A methionine exposed on a helix, next to the open edge of a β-strand, marks the binding site on this target, a DUF1694 domain-containing protein from Bacillaceae. The binder is a 67-residue minibinder. All structures and binding effects here are computed rather than measured, and may be mistaken.

Target sequence: MARDVNEVLEHAIRGGLETKPAERRIFLTTIAERLHLALTINQVRSNVIYSEVERALKAKPNIQMFINGQLAYSDYNEYVKLAMINNIPYTVVSATTDTPFGLVIANQNMPVETNHPYIEDDIHKQDIERY

Starting design: GELEFRVVLRSNNDEDDLQEIVHEIAQRLAEEEGVGEVRFLVKFESDDRDVTREDIEEMLREQVAQQ

Backbone model:
């Protein structure tokens, strides 16, 4: 069982994959250096709307949002509304259980300056541990 | 394998209803095409006309055909 996201990435790489293909699997097609925010599947499903999402969707430069197709539309529709209000493109990727993450917000082509895109509340920790 | 939908809807309809209809139809079309990833860039603008589900489906099917 993984204790944190770094351990999730190490496990994905242990399967013989190069770092970037493993990151793209974990981060719903994007890579760690581009992340503004990553929510786990149950963080997206929770009754709480994470205000950090709106803050991230207002980040510059050009950004985009990816959603794990495993989620039902009702799990993420409020976040899609925020993306549309801010003119942010979003992609629903093929449903996958090969990642603990349900929603990521990232620069389209450039690294971000910050490197801790997680909200490490109890839901996050439980999802990472159970992954 | 991905589909992209660039949607500008000019209508009098409720935007939450349009959002759900666009998403539902787009996902169904992606399933029909065997595509697992769907990218959206969606904008709603106010207008005096109503837009039907059939109008939306026709528009989205045309975008699929052009890809």
């Amino acid at each position: 069982m993984a204790r944190d996201v770094n351990e999730v990435l190490e496990h994905a790489i242990r399967g013989g994959l190069e770092t970037k293909p493993a990151e793209r699997r974990i981060f719903l097609t994007t890579i760690a250096e581009r992340l503004h925010l990553a929510l786990t599947i149950n963080q997206v499903r929770s009754n709480v709307i994470y205000s950090e999402v709106e803050r991230a969707l207002k980040a510059k430069p050009n950004i985009q949002m990816f959603i794990n197709g495993q989620l039902a539309y009702s799990d993420y529709n409020e976040y899609v509304k925020l993306a549309m209000i801010n003119n942010i493109p979003y992609t629903v990727v093929s449903a996958t259980t090969d990642t603990p993450f349900g929603l990521v917000i990232a620069n389209q082509n450039m690294p971000v300056e910050t490197n801790h895109p997680y909200i490490e509340d109890d839901i996050h920790k439980q999802d990472i541990e159970r992954y | 394998g991905e589909l992209e939908f660039r949607v500008v809807l000019r209508s009098n309809n409720d935007e939450d209803d349009l959002q759900e209809i666009v998403h539902e139809i787009a996902q169904r079309l992606a399933e029909e095409e065997g595509v697992g990833e769907v990218r959206f860039l969606v904008k709603f603008e106010s207008d005096d006309r109503d837009v039907t589900r059939e109008d939306i489906e026709e528009m989205l099917r045309e975008q699929v055909a052009q890809q």

In the starting design, binder G36, V38 and F40 form backbone hydrogen bonds with target S94, V92 and Y90, pairing the binder's second strand with the target's edge. Binder Q19, V42 and F44 gather around the methionine, M84. Along the binder's first helix, D16 forms a salt bridge with target K81, while Q19, E20 and H23 lie against target Y73.

Each mutant is made from the best design so far and compared with it. All mutations are in the binder.

## Mutant 1: R39Q and F40V

With R39Q and F40V, the design is expected to be a much weaker binder. Beforehand, R39 hydrogen-bonds to target Q64 and rests on P89 and T91, while the F40 ring lies against target Y90. The mutant cannot be placed reliably on the target. Losing the ring may undermine the strand pairing, but the two effects cannot be separated.

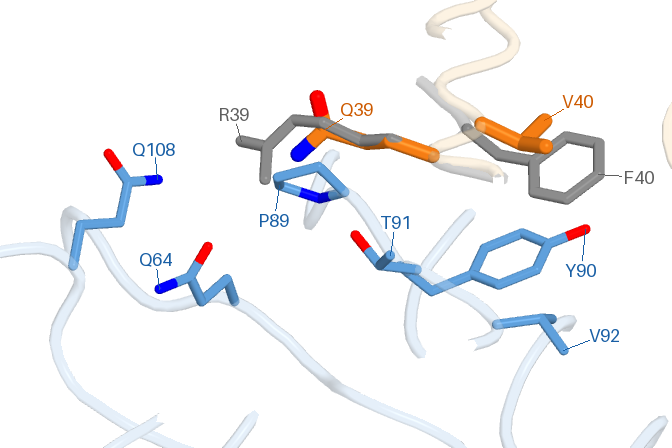
R39Q and F40V, with old side chains in gray, new ones in orange, and target residues including Q64, P89, Y90 and T91 in blue. Dashes in these pictures mark polar contacts in a single prediction; the text counts only contacts that most of the models share.

## Mutant 2: L41M

L41M leaves predicted binding about the same and is not kept. Both side chains lie against target P89, which suggests that another flexible, nonpolar residue of similar size can do leucine's job.

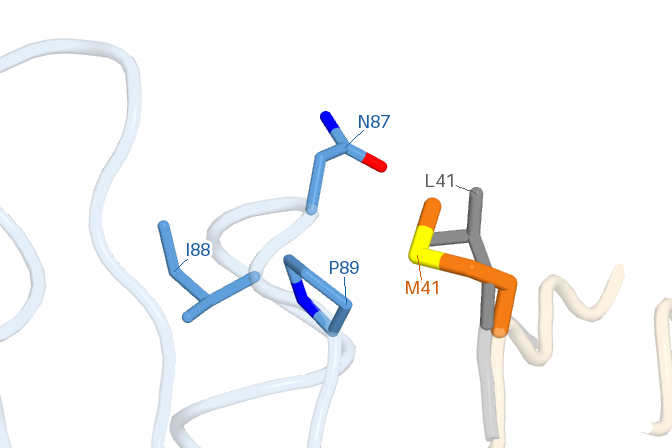
L41M beside target N87, I88 and P89.

## Mutant 3: E33R and V42I

Together, E33R and V42I are expected to make a stronger binder, and both are carried forward. Position 42 touches target M84 before and after, and isoleucine's extra carbon may improve the fit. Position 33 makes no lasting target contact, but its charge reversal could also contribute.

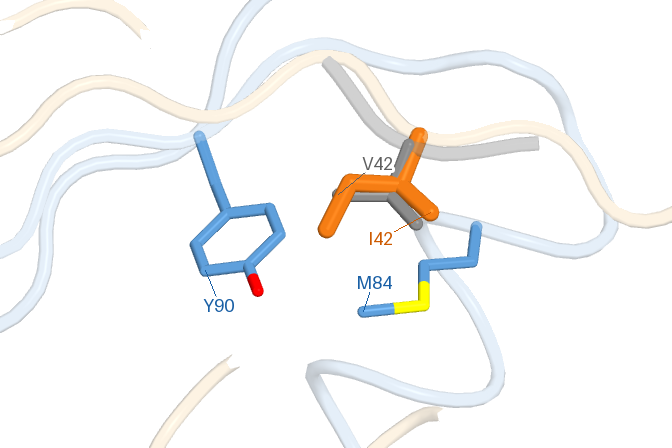
V42I with target M84 and Y90.

## Mutant 4: E37Q

The E37Q mutant is expected to be a stronger binder and becomes the best design so far. Glutamate touches target V93, whereas glutamine reaches T91 as well. A neutral amide may be easier than a charge to lay against this uncharged stretch of strand.

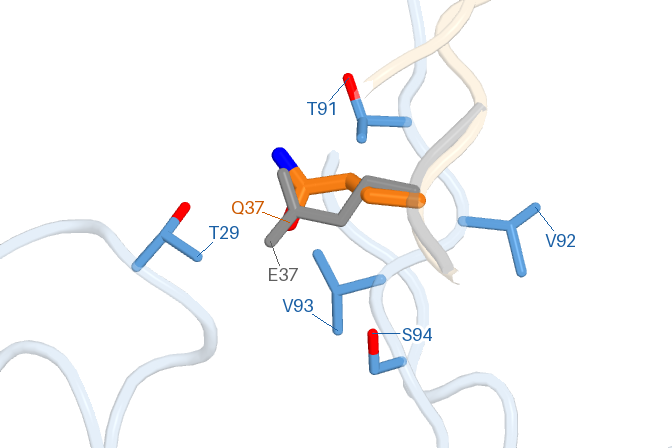
E37Q near target T29 and the stretch from T91 to S94.

## Mutant 5: Q19L and R39N

Combining Q19L with R39N gives what is expected to be a stronger binder, so both stay. L19 gives up glutamine's hydrogen bonds to target Y73 and the N77 backbone, and its contact with V80, but still sits against Y73 and M84, plausible partners for a nonpolar side chain. N39 keeps a hydrogen bond to target T91 while letting go of Q64 and P89.

Elsewhere, binder E15 and D16 settle against target K81, and D16 nears the like-charged E78. Binder H23 loses its hydrogen bond to target Y76, and binder F44 eases away from M84. Neither mutation can be credited alone.

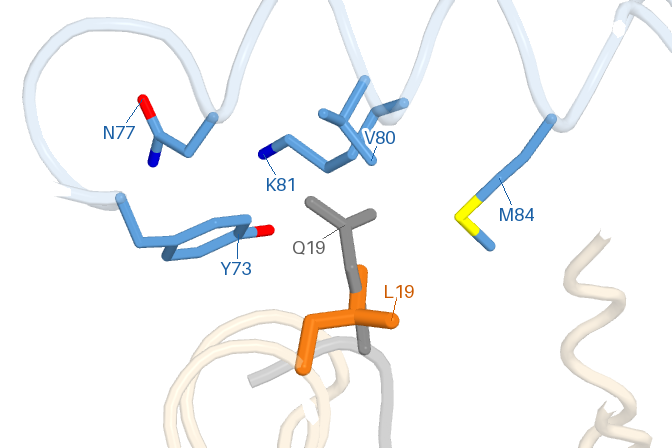
Q19L among target Y73, N77, V80, K81 and M84.

## Mutant 6: L19M and F40Y

L19M with F40Y is expected to yield a weaker binder. M19 still touches target Y73 and M84, and Y40 retains the backbone bond to target Y90 and the contacts with Y90 and V92. These unchanged contacts do not explain the loss.

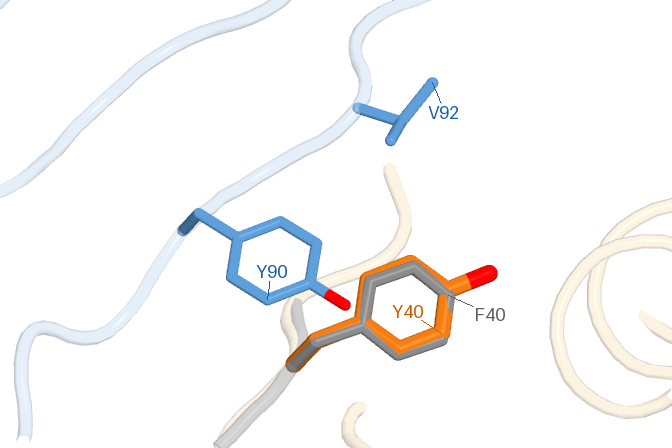
F40Y with target Y90 and V92.

## Mutant 7: E20S

After E20S, the design is expected to bind about as well, and E20 stays. Serine touches target Y73 as glutamate does, so this contact seems to need neither length nor charge.

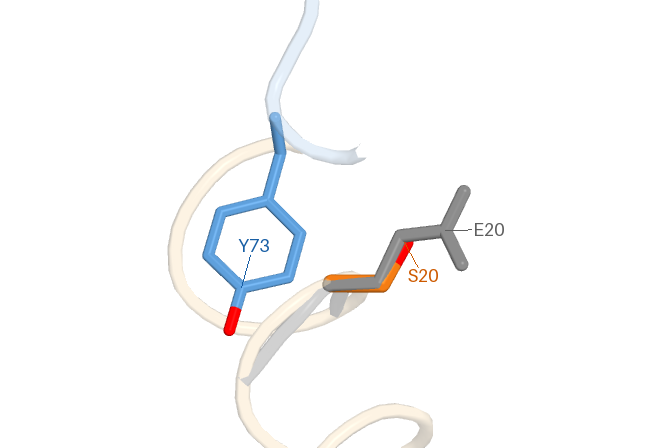
E20S next to target Y73.

## Mutant 8: L41N

L41N is expected to produce a weaker binder. Leucine rests on target P89, but asparagine finds no stable partner. Since methionine is tolerated here, the likely cost is the loss of nonpolar cover for the proline ring.

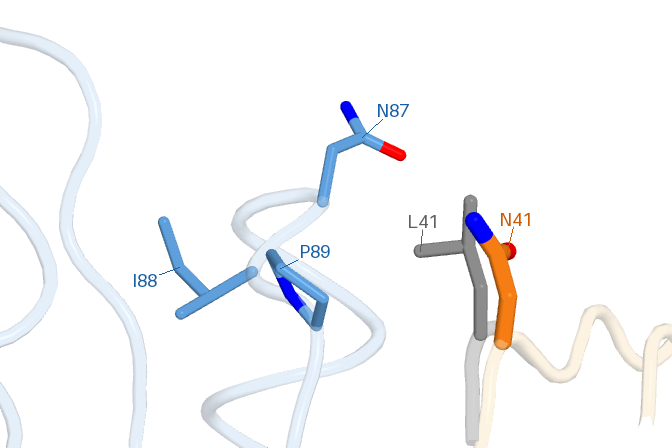
L41N near target N87, I88 and P89.

## Mutant 9: N39A and F44L

The pair N39A and F44L makes little difference to predicted binding and is set aside. Alanine trades the hydrogen bond to target T91 for simple packing, and L44 meets target M84, which F44 only grazes. Binder L19 shifts from target Y73 to K81, and binder I42 reaches target Y90. The mutations may each be harmless, or they may offset one another.

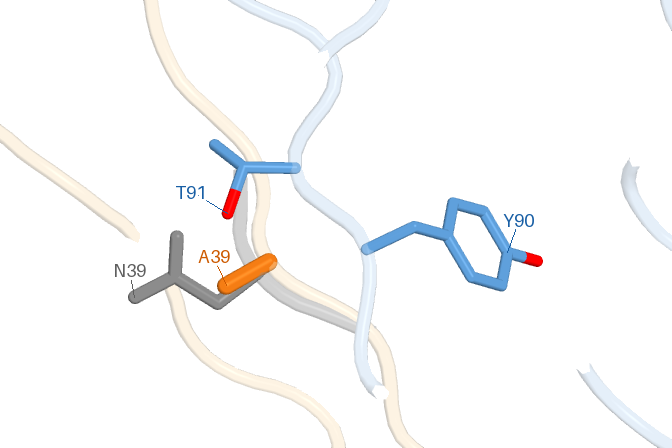
N39A beside target Y90 and T91.

## Mutant 10: Q27L

The Q27L mutant is expected to be neither a stronger nor a weaker binder, and is not adopted. Leucine reaches target V92, where glutamine has no consistent contact, and binder H23 regains its bond to target Y76. However, binder L19 leaves target Y73 for V80 and K81, and binder E15 leaves K81, so gains and losses may cancel.

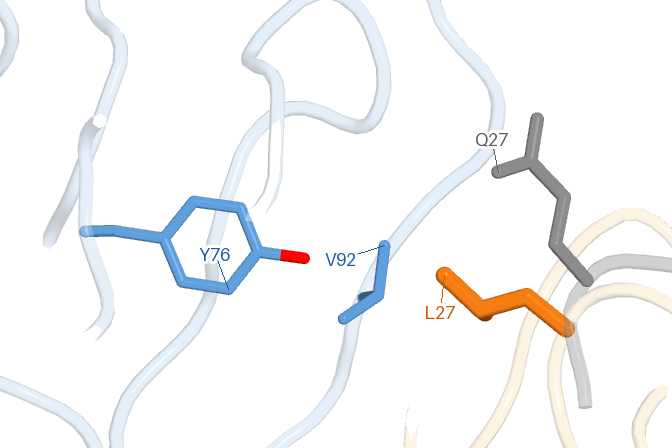
Q27L with target Y76 and V92.

## Mutant 11: L19Y and F44W

Carrying L19Y and F44W, the design is expected to be a far weaker binder. Y19 holds on to target M84 but exchanges Y73 for K81, and W44 lacks even phenylalanine's faint contact with M84. Binder E15 also comes off K81. One or both larger side chains may fit poorly around the methionine.

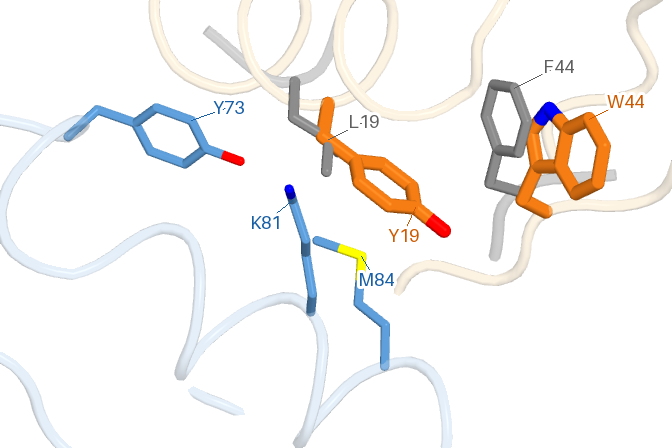
L19Y and F44W with target Y73, K81 and M84.

## Mutant 12: E20T

With E20T, expected binding is essentially unchanged, and the mutation is dropped. Threonine only brushes target Y73. Together with the serine result, this suggests that position 20 contributes little.

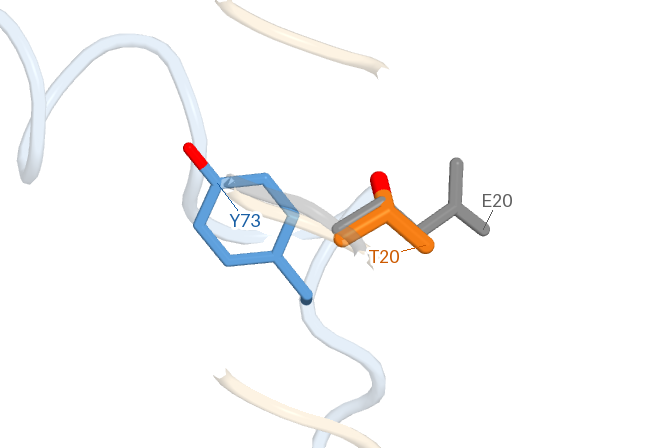
E20T beside target Y73.

## Mutant 13: L19F

L19F is expected to make the design a weaker binder. Phenylalanine keeps target Y73 but loses M84, although binder I42 picks up target V80 and Y90. Leucine's compact, branched shape probably suits this space better than a ring, in line with the mutant containing L19Y.

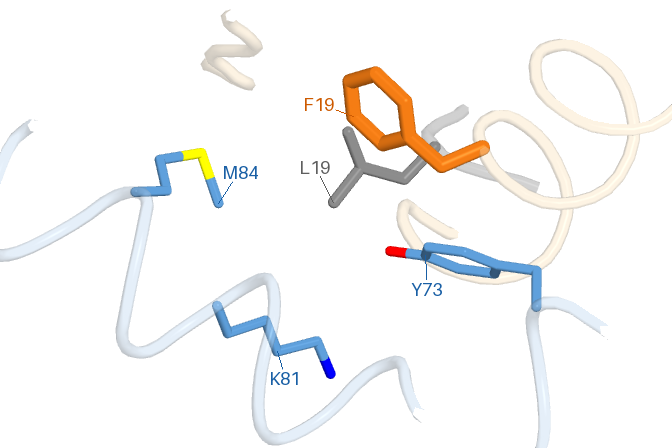
L19F among target Y73, K81 and M84.

## Mutant 14: H23R and K43E

From H23R and K43E, a much weaker binder is expected. H23 nestles among target Y73, Y76 and Y90 and hydrogen-bonds to Y90, whereas K43 only skims target M84. No trustworthy bound arrangement emerges for the mutant. A long, charged arginine may not fit among the tyrosines, though the charge reversal at 43 could share the blame.

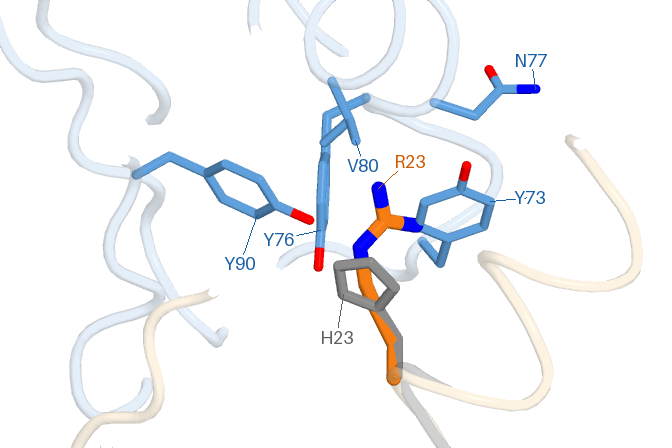
H23R, laid onto the earlier design's pose, with target Y73, Y76, N77, V80 and Y90.

## Mutant 15: D16K and L41Y

The mutant with D16K and L41Y is expected to be a far weaker binder. K16 loses the salt bridge to target K81 and touches N77 instead, while binder E15 also parts from K81. Y41 still covers target P89. Repulsion between the lysines is a plausible cause, but the tyrosine's effect is not isolated.

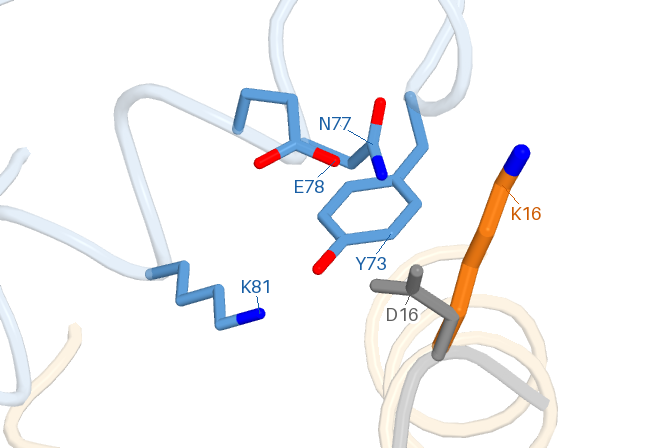
D16K near target Y73, N77, E78 and K81.

## Mutant 16: D16L

D16L is expected to give a binder of similar strength and is not retained. Leucine lies against target N77 and K81, removing both aspartate's salt bridge and its like-charge encounter with E78. Binder E15 now forms a salt bridge with K81, which may make up for the lost one.

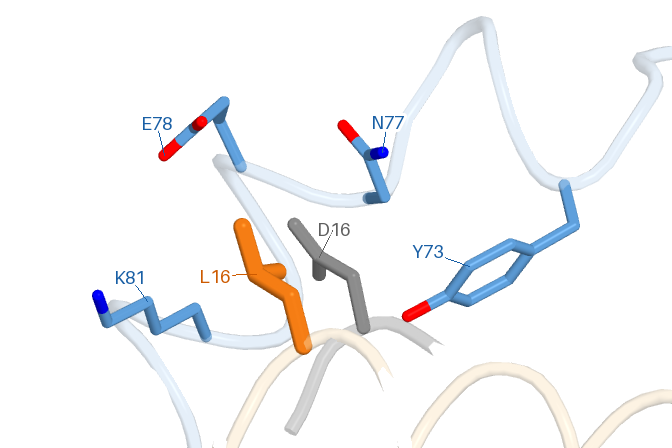
D16L with target Y73, N77, E78 and K81.

## Mutant 17: E4R

With E4R, a stronger binder is expected, and the mutation is kept. Position 4 lies on the binder's first strand, and neither residue there has a lasting contact with the target. The contacts offer no explanation, though longer-range electrostatics or an effect on the binder's fold is possible.

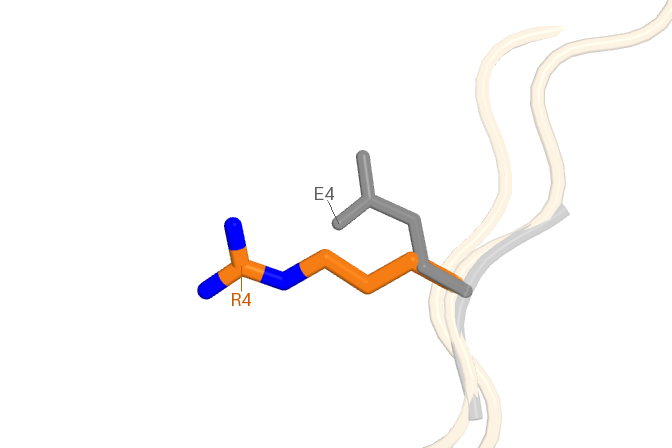
E4R, with no target residue close enough to be drawn.

## Mutant 18: F40I

The F40I mutant is expected to be a weaker binder. Isoleucine preserves the backbone bond and packing with target Y90 but no longer reaches V92. Contacts along the binder's helix also change: L19 gains target V80 and K81, while D16 loses a hydrogen bond to target Y73. Spanning Y90 and V92 seems useful, although the F40Y-containing mutant does so and still falls behind.

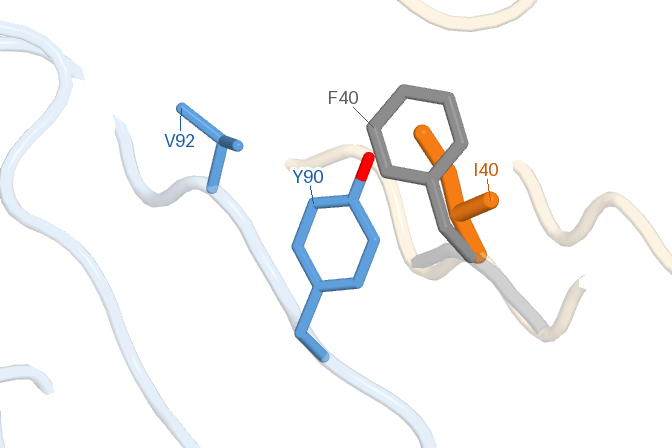
F40I beside target Y90 and V92.

## The final design

The best design overall carries E4R, Q19L, E33R, E37Q, R39N and V42I. It is expected to be a much stronger binder than the starting design, and its interface is predicted with confidence.

Final sequence: GELRFRVVLRSNNDEDDLLEIVHEIAQRLAEERGVGQVNFLIKFESDDRDVTREDIEEMLREQVAQQ

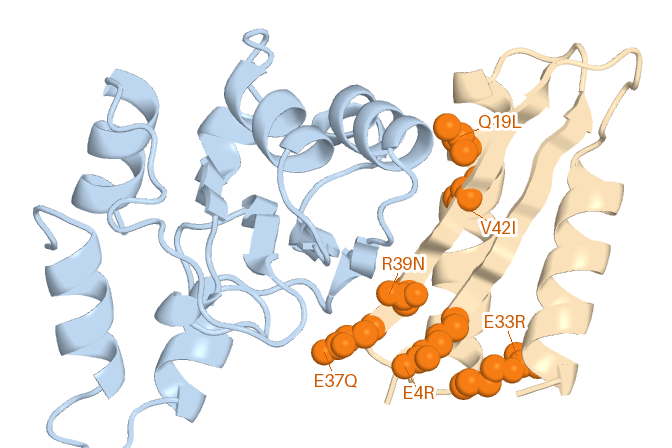
The whole final complex, with the target in pale blue, the binder in pale orange and the side chains that differ from the start as orange spheres.

## What this target wants

The predictions favor a binder that pairs with the target's strand through the backbone of G36, V38 and F40. Along that strand, they favor neutral residues at 37 and 39 facing target V93 and T91, phenylalanine at 40 across Y90 and V92, and leucine or methionine at 41 over P89. Target M84 is best met by branched, nonpolar side chains, as in binder L19 and I42. On the binder's helix, the preferred designs keep H23 among the target's tyrosines and an acidic residue within reach of target K81. Positions 20 and 27 appear tolerant, and arginine is favored over glutamate at 4, away from the interface.

The predictions argue against an aromatic ring at 19, a smaller branched residue at 40 and a short polar one at 41. Lysine at 16 and arginine at 23 also look risky, though each is tested only alongside another mutation.